# Mutating a minibinder against a Bacteroidota MIP18 family-like domain

The starting design was a 70-residue helical minibinder that sat on its target, a MIP18 family-like domain-containing protein from Bacteroidota, mainly through helix 3.

Target sequence: MIISLTEPYSNEKLKAQQALYNVIDPELFVNVVDLGLIYEIAFGDDDSISVTMTLSTPHCPMGEAITNGVKNALEMTFPGKKADINLTFDPPWSFEMLTEEGRAQLGV

Starting binder: NFLKFLESFFSYKIKHMNKKELKKKIKEIKKIKNILAELYKKNGKSKEIQEALLVFMKFRQRAKRIVKAQ

Along that helix, binder Gln50, Leu53, Leu54 and Met57 gathered around target Phe95, while Lys58, Gln61 and Arg65 lined the target loop spanning Glu27 to Phe29. Helix 2 contributed Lys33 and Tyr40, and Lys45 in the following loop formed a salt bridge with target Glu96.

All structures and effects here were computed by a prediction model, and real binding may differ. Each mutant was built on the parent, meaning the best design up to then, and compared with it.

## Helix 2 and the edges of the site

Tyrosine in place of Ala37 gave a large predicted improvement in engagement of the target. Alanine had made no steady contact, whereas the tyrosine packed against target Phe95 and Val108 and hydrogen-bonded to Arg103. A long aromatic side chain with a polar tip apparently suited this mix of greasy and charged neighbours. This mutant became the parent.

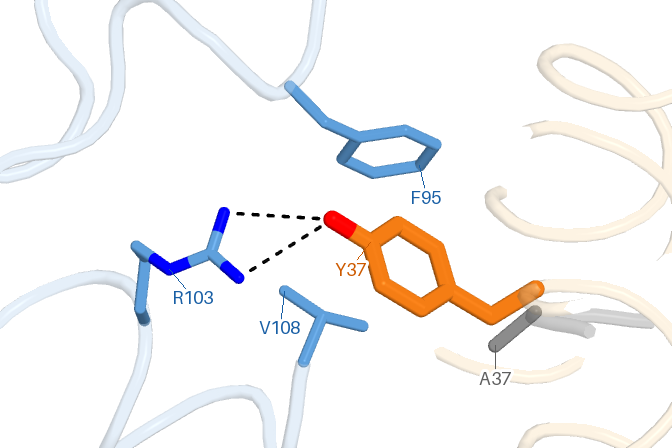
Tyrosine (orange) in place of binder Ala37 (gray), with target Phe95, Arg103 and Val108 (blue). The close-ups each come from a single predicted structure, whose polar contacts are dashed; a bond that most other predictions lack is treated as absent in the text.

With arginine in place of Lys45 and glutamine in place of Arg65, binding was predicted to improve. Arg45 still leaned on target Glu96, though without the lysine's salt bridge in this model, and Gln65 took over the packing on target Phe29. The contacts offered no clear reason for the gain, and both mutations were carried forward.

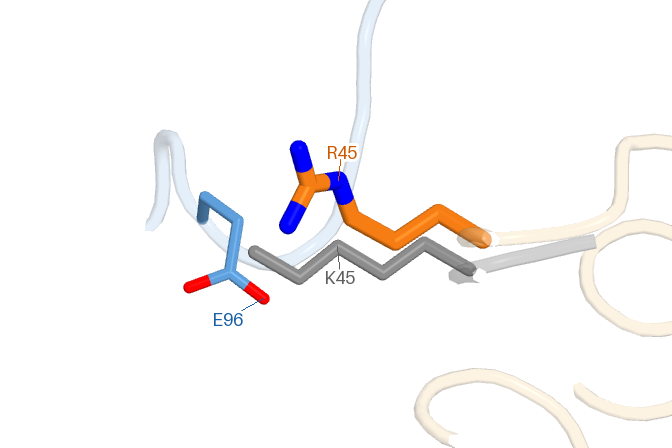
Arginine in place of Lys45, beside target Glu96.

The mutant with glutamine in place of Lys64 and lysine in place of Gln65 was expected to bind less tightly than the parent. Position 64 lost a glancing touch on target Gln105, while Lys65 stayed on target Phe29 and binder Gln61 joined it there. These small shifts did little to explain the drop.

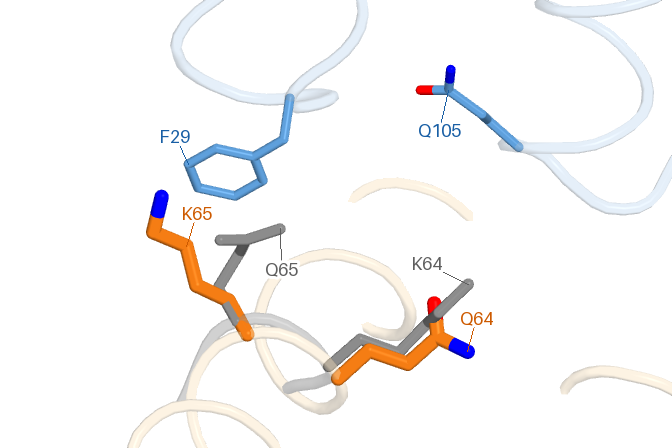
Glutamine in place of Lys64 and lysine in place of Gln65, with target Phe29 and Gln105.

Arginine in place of Lys33, with isoleucine in place of Lys58, likely made a poorer binder. Lys33 had hydrogen-bonded to the backbone of target Leu106 and Gly107; arginine kept only the bond to Leu106. Ile58 packed on target Glu27 and Leu28 but could not form a salt bridge, and binder Gln61 slipped off target Leu106. Either lost polar interaction could have mattered.

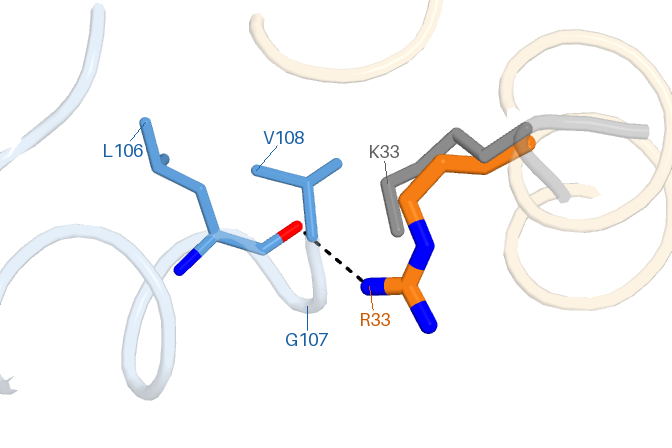
Arginine in place of Lys33, with target Leu106, Gly107 and Val108.

## Helix 3 and its surroundings

The predicted outcome of valine in place of Leu54 and arginine in place of Lys58 was a large loss. Leucine had nestled against target Ser56, Trp93 and Phe95, which the shorter valine only grazed. Since Arg58 preserved the salt bridge to target Glu27, I suspected the lost packing, though neither mutation was tried alone.

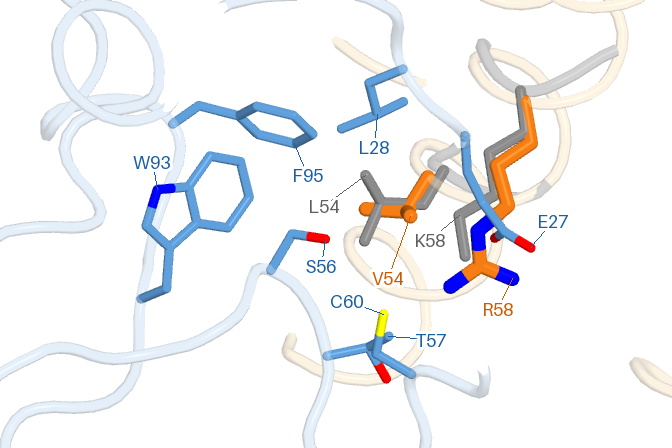
Valine in place of Leu54 and arginine in place of Lys58, with target Glu27, Ser56, Trp93 and Phe95.

Giving the binder leucine in place of Ile14 and isoleucine in place of Arg60 improved modelled binding. Neither position had a steady target contact before or after, and binder Met57 even lost its packing on target Leu106. An effect on the binder's own fold was possible, but the contacts left the gain unexplained. Both mutations passed into the parent.

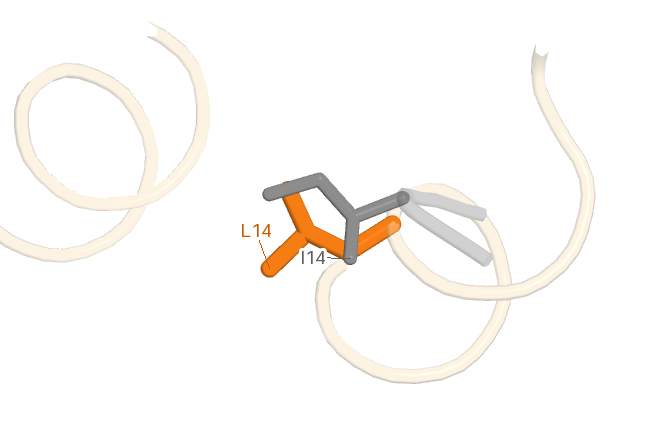
Leucine in place of Ile14, with no target residue near enough to draw.

The mutant carrying isoleucine in place of Lys33 and aspartate in place of Gln50 was predicted to bind far less tightly. Ile33 had no side-chain donor for the target backbone and merely brushed Val108. Gln50 had hydrogen-bonded to the backbone of target Trp93 and packed along Trp93 to Phe95; the shorter, charged aspartate hardly reached Phe95. Binder Arg45 also lost target Glu96, and Leu54 lost target Trp93, so the damage spread beyond the mutations.

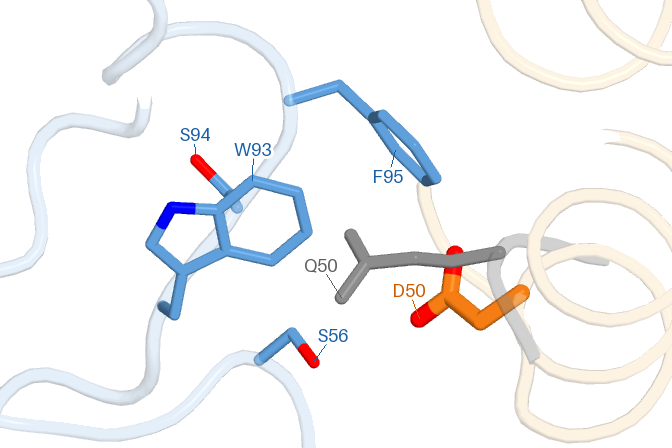
Aspartate in place of Gln50, with target Trp93, Ser94 and Phe95.

Glutamine in place of Met57, together with methionine in place of Arg62, was likely poorer than the parent. Position 57 moved from target Phe95 and Val108 to Leu28 and Leu106, and position 62 let go of target Phe29. Binder Tyr37 also lost its hydrogen bond to target Arg103, and binder Glu7 came near the like-charged target Glu27.

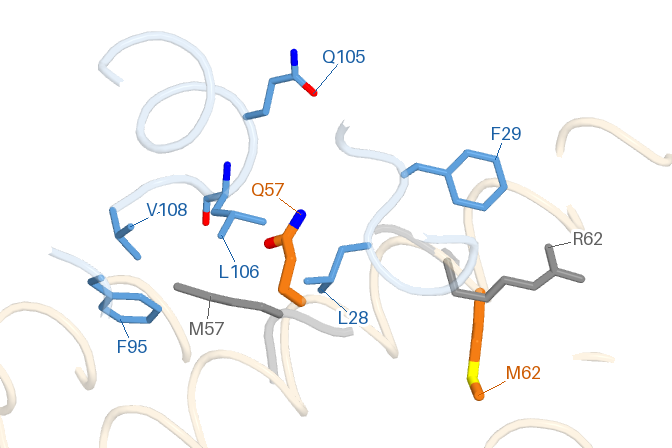
Glutamine in place of Met57 and methionine in place of Arg62, with target Leu28, Phe29, Phe95 and Leu106.

On its own, glutamine in place of Met57 also reduced predicted engagement. It again left target Phe95 and Val108, this time gaining a hydrogen bond to the backbone of target Gln105, while binder Gln61 lost its bond to the backbone of target Leu28. A polar amide was probably a poor trade for methionine among so many hydrophobic side chains.

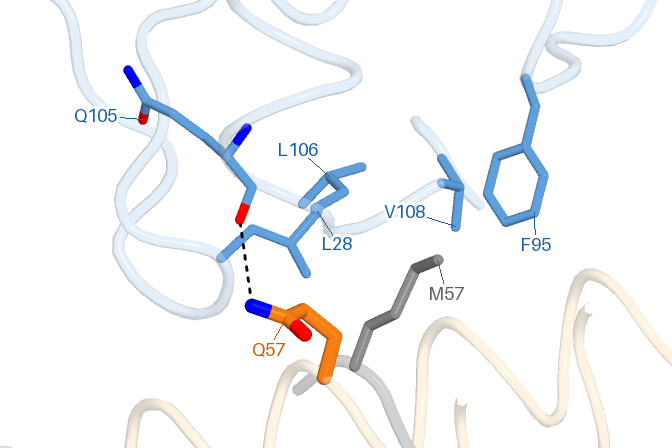
Glutamine in place of Met57, with target Leu28, Phe95, Gln105, Leu106 and Val108.

## Around target Phe95 and the Glu27 loop

With isoleucine in place of Tyr40 and leucine in place of Gln50, predicted binding fell sharply. The model could not place this mutant with confidence, so there were no new contacts to interpret. The pair removed both an aromatic ring that had rested on target Phe95 and the amide that had bonded to the backbone of target Trp93.

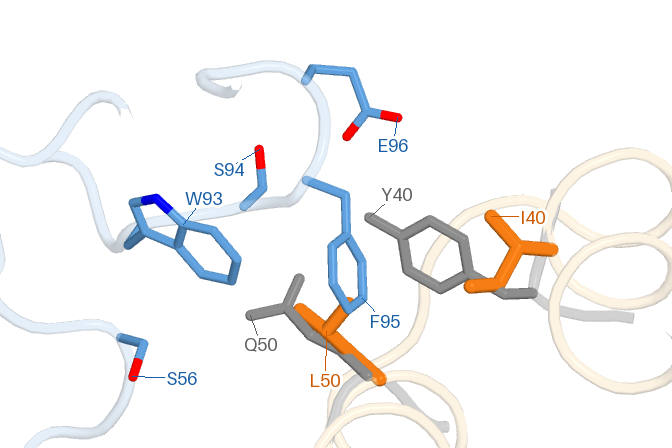
Isoleucine in place of Tyr40 and leucine in place of Gln50, overlaid on the parent's pose near target Trp93, Phe95 and Glu96.

The mutant with methionine in place of Leu54 and tyrosine in place of Gln61 was expected to bind much more weakly. It too lacked a reliable pose. In the parent, Leu54 had fitted against target Trp93 and Phe95, and Gln61 had packed on target Leu28 and Leu106 while bonding to the Leu28 backbone. A bulky tyrosine might not have fitted there, but that remained a guess.

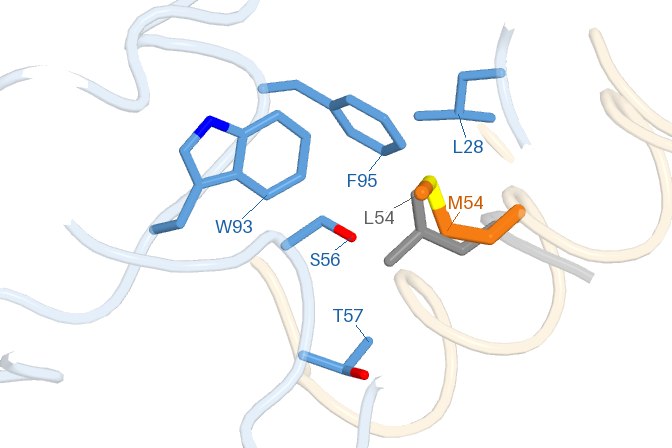
Methionine in place of Leu54, with target Leu28, Ser56, Trp93 and Phe95.

Alanine in place of Leu53 plus lysine in place of Leu54 likely made a far poorer binder. Both leucines had covered target Phe95. The mutant docked differently, with Ala53 against target Ile24 and Pro26 and Lys54 bonded to the backbone of target Asn22. Shrinking one leucine and charging the other presumably spoiled the hydrophobic patch that held the original pose.

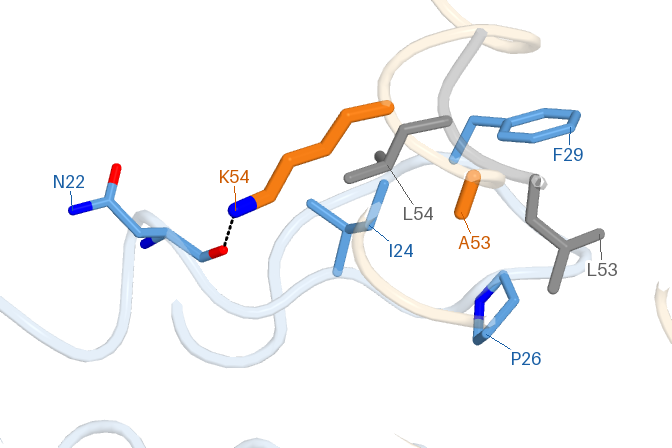
Alanine in place of Leu53 and lysine in place of Leu54, with the parent overlaid on the new pose near target Asn22, Ile24 and Pro26.

For phenylalanine in place of Lys58, the computed outcome was a loss of engagement. The ring packed on target Glu27 and Leu28, but the salt bridge was gone and binder Glu7 now lay close to target Glu27. As with the earlier isoleucine, extra hydrophobic contact seemed not to make up for a positive charge beside that acid.

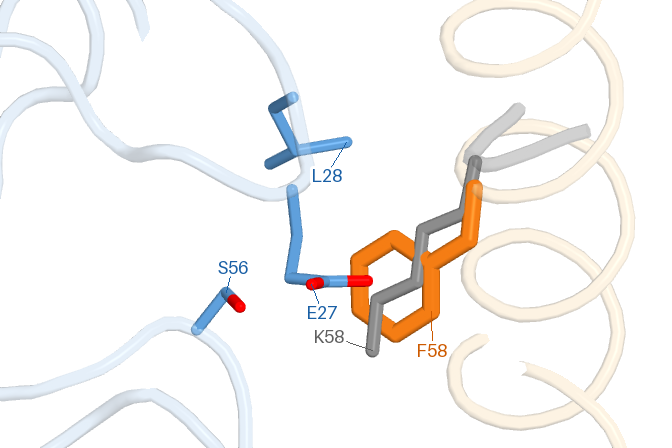
Phenylalanine in place of Lys58, with target Glu27, Leu28 and Ser56.

Putting alanine in place of both Tyr40 and Gln61 greatly weakened predicted binding. Ala40 no longer reached target Phe95. Ala61 touched target Leu28 and Phe29 but gave up the backbone hydrogen bond and the packing on Leu106. Binder Arg45 also came away from target Glu96. The cost could not be divided between the two truncations.

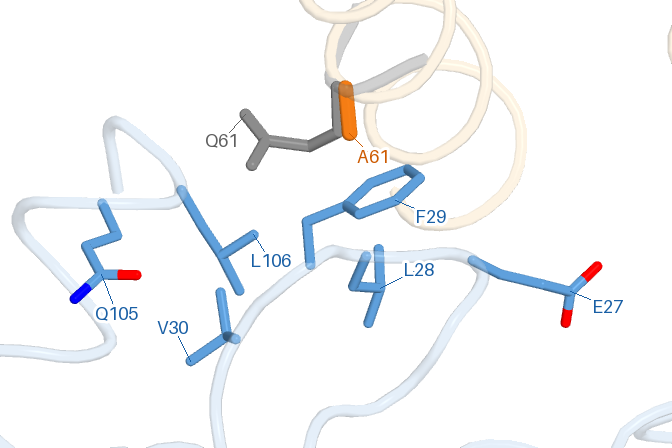
Alanine in place of Gln61, with target Leu28, Phe29 and Leu106.

## The binder's loop and its flanking helices

The mutant bearing tyrosine in place of Arg45 and tryptophan in place of Gln65 was modelled as binding less tightly than the parent. The rings kept the existing packing, on target Glu96 and Phe29 respectively, without finding new partners. Arg45 had formed a salt bridge with Glu96 in the current parent, and its loss was one plausible cause.

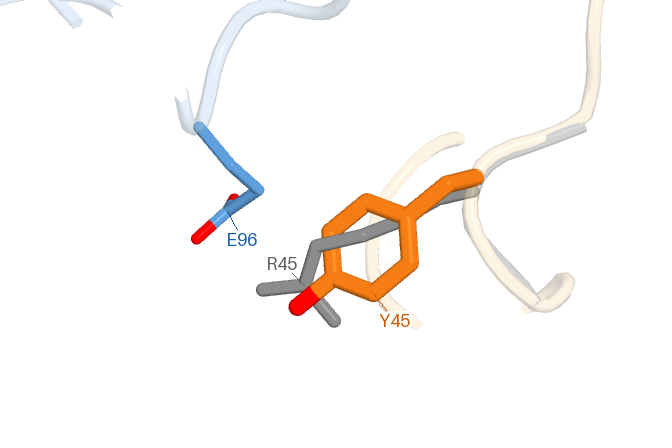
Tyrosine in place of Arg45, beside target Glu96.

Alanine in place of Tyr37 and lysine in place of Arg45, both reversions, likely gave a much poorer binder. Lysine maintained the salt bridge with target Glu96, whereas alanine lost the tyrosine's hold on target Arg103 and Val108. That pointed toward position 37.

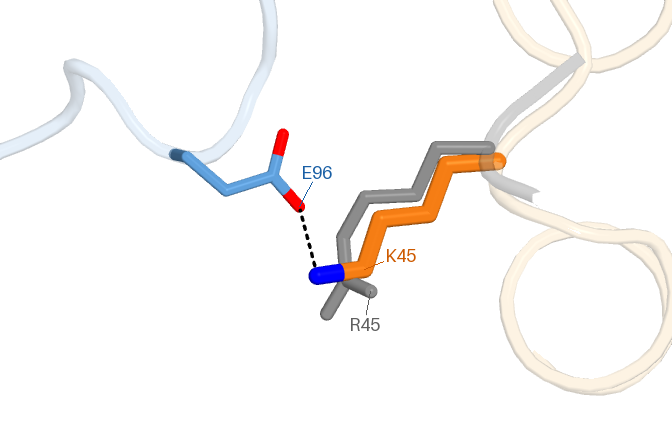
Lysine in place of Arg45, beside target Glu96.

Alanine in place of Tyr37, taken alone, produced a large predicted loss. The hydrogen bond to target Arg103 and the packing on Val108 vanished while the other contacts held. Removing the tyrosine was thus enough to cause a drop like that of the double reversion.

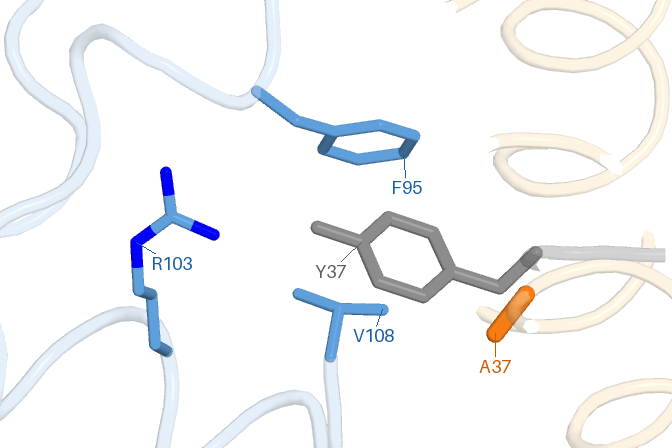
Alanine in place of Tyr37, with target Phe95, Arg103 and Val108.

With tyrosine in place of Arg45 and phenylalanine in place of Leu54, expected binding dropped steeply. Tyr45 had no steady contact with target Glu96. Phe54 kept leucine's partners and added target Leu28 and Thr57, while binder Met57 shifted from target Val108 to Leu106. The larger ring may have crowded the interface; touching more residues did not rescue the pair.

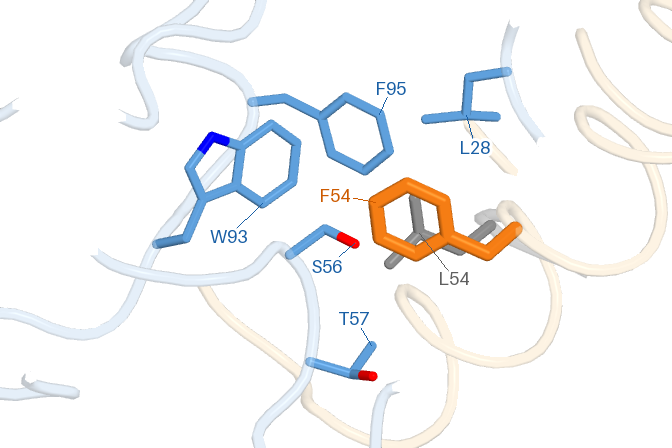
Phenylalanine in place of Leu54, with target Leu28, Ser56, Thr57, Trp93 and Phe95.

The mutant with isoleucine in place of Ala52 and leucine in place of Met57 was predicted to bind more tightly than the parent. Position 52 stayed clear of the target. Leu57 exchanged target Val108 for Leu106 and, unlike glutamine, remained on Phe95. That fitted a hydrophobic preference at 57, although Ile52 could have contributed indirectly. Both mutations were kept.

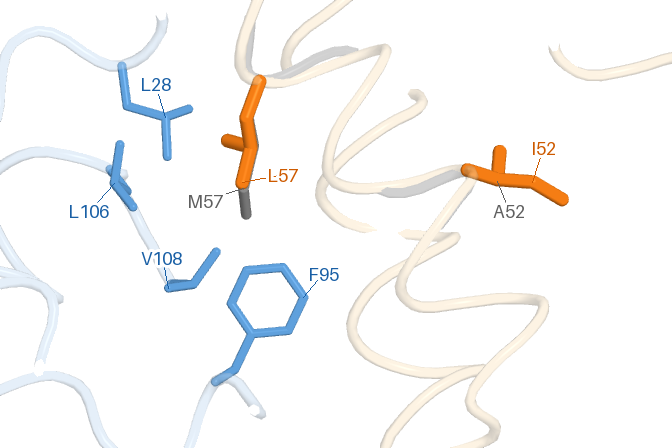
Isoleucine in place of Ala52 and leucine in place of Met57, with target Leu28, Phe95, Leu106 and Val108.

## What this target wants

That last mutant was the best overall, with a confidently modelled interface and far better predicted binding than the start. It had acquired Leu14, Tyr37, Arg45, Ile52, Leu57, Ile60 and Gln65.

Final binder: NFLKFLESFFSYKLKHMNKKELKKKIKEIKKIKNILYELYKKNGRSKEIQEILLVFLKFIQRAKQIVKAQ

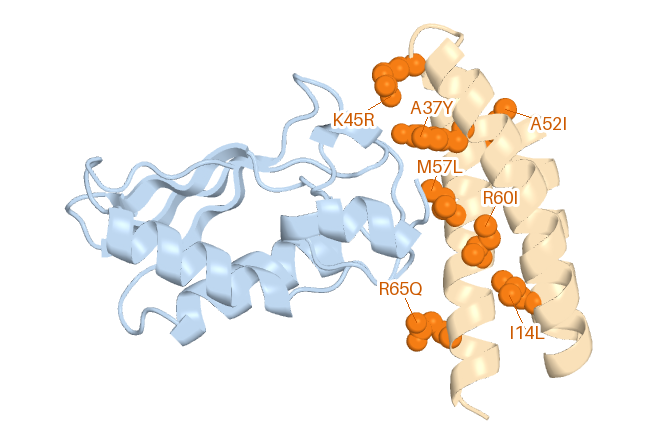
The final complex, with the target pale blue, the binder pale orange and side chains differing from the start as orange spheres.

The predictions favored enclosing target Phe95 with tyrosines at binder positions 37 and 40 and leucines at 53, 54 and 57. Tyr37, which also reached target Arg103 and Val108, had the clearest individual support.

Around that core, they favored hydrogen-bond donors facing the target backbone: binder Lys33 toward Gly107, Gln50 toward Trp93 and Gln61 toward Leu28. They also favored positive side chains at binder positions 45 and 58, opposite target Glu96 and Glu27, with Arg62 and Gln65 resting on target Phe29. Much of this evidence came from paired mutations and was less certain.

The changes to avoid, by these predictions, were shrinking Tyr37, making position 57 polar, and trading salt bridges for hydrophobic bulk. Replacing Leu54 looked risky too, since every mutant that did so fared far worse, though always alongside a second mutation.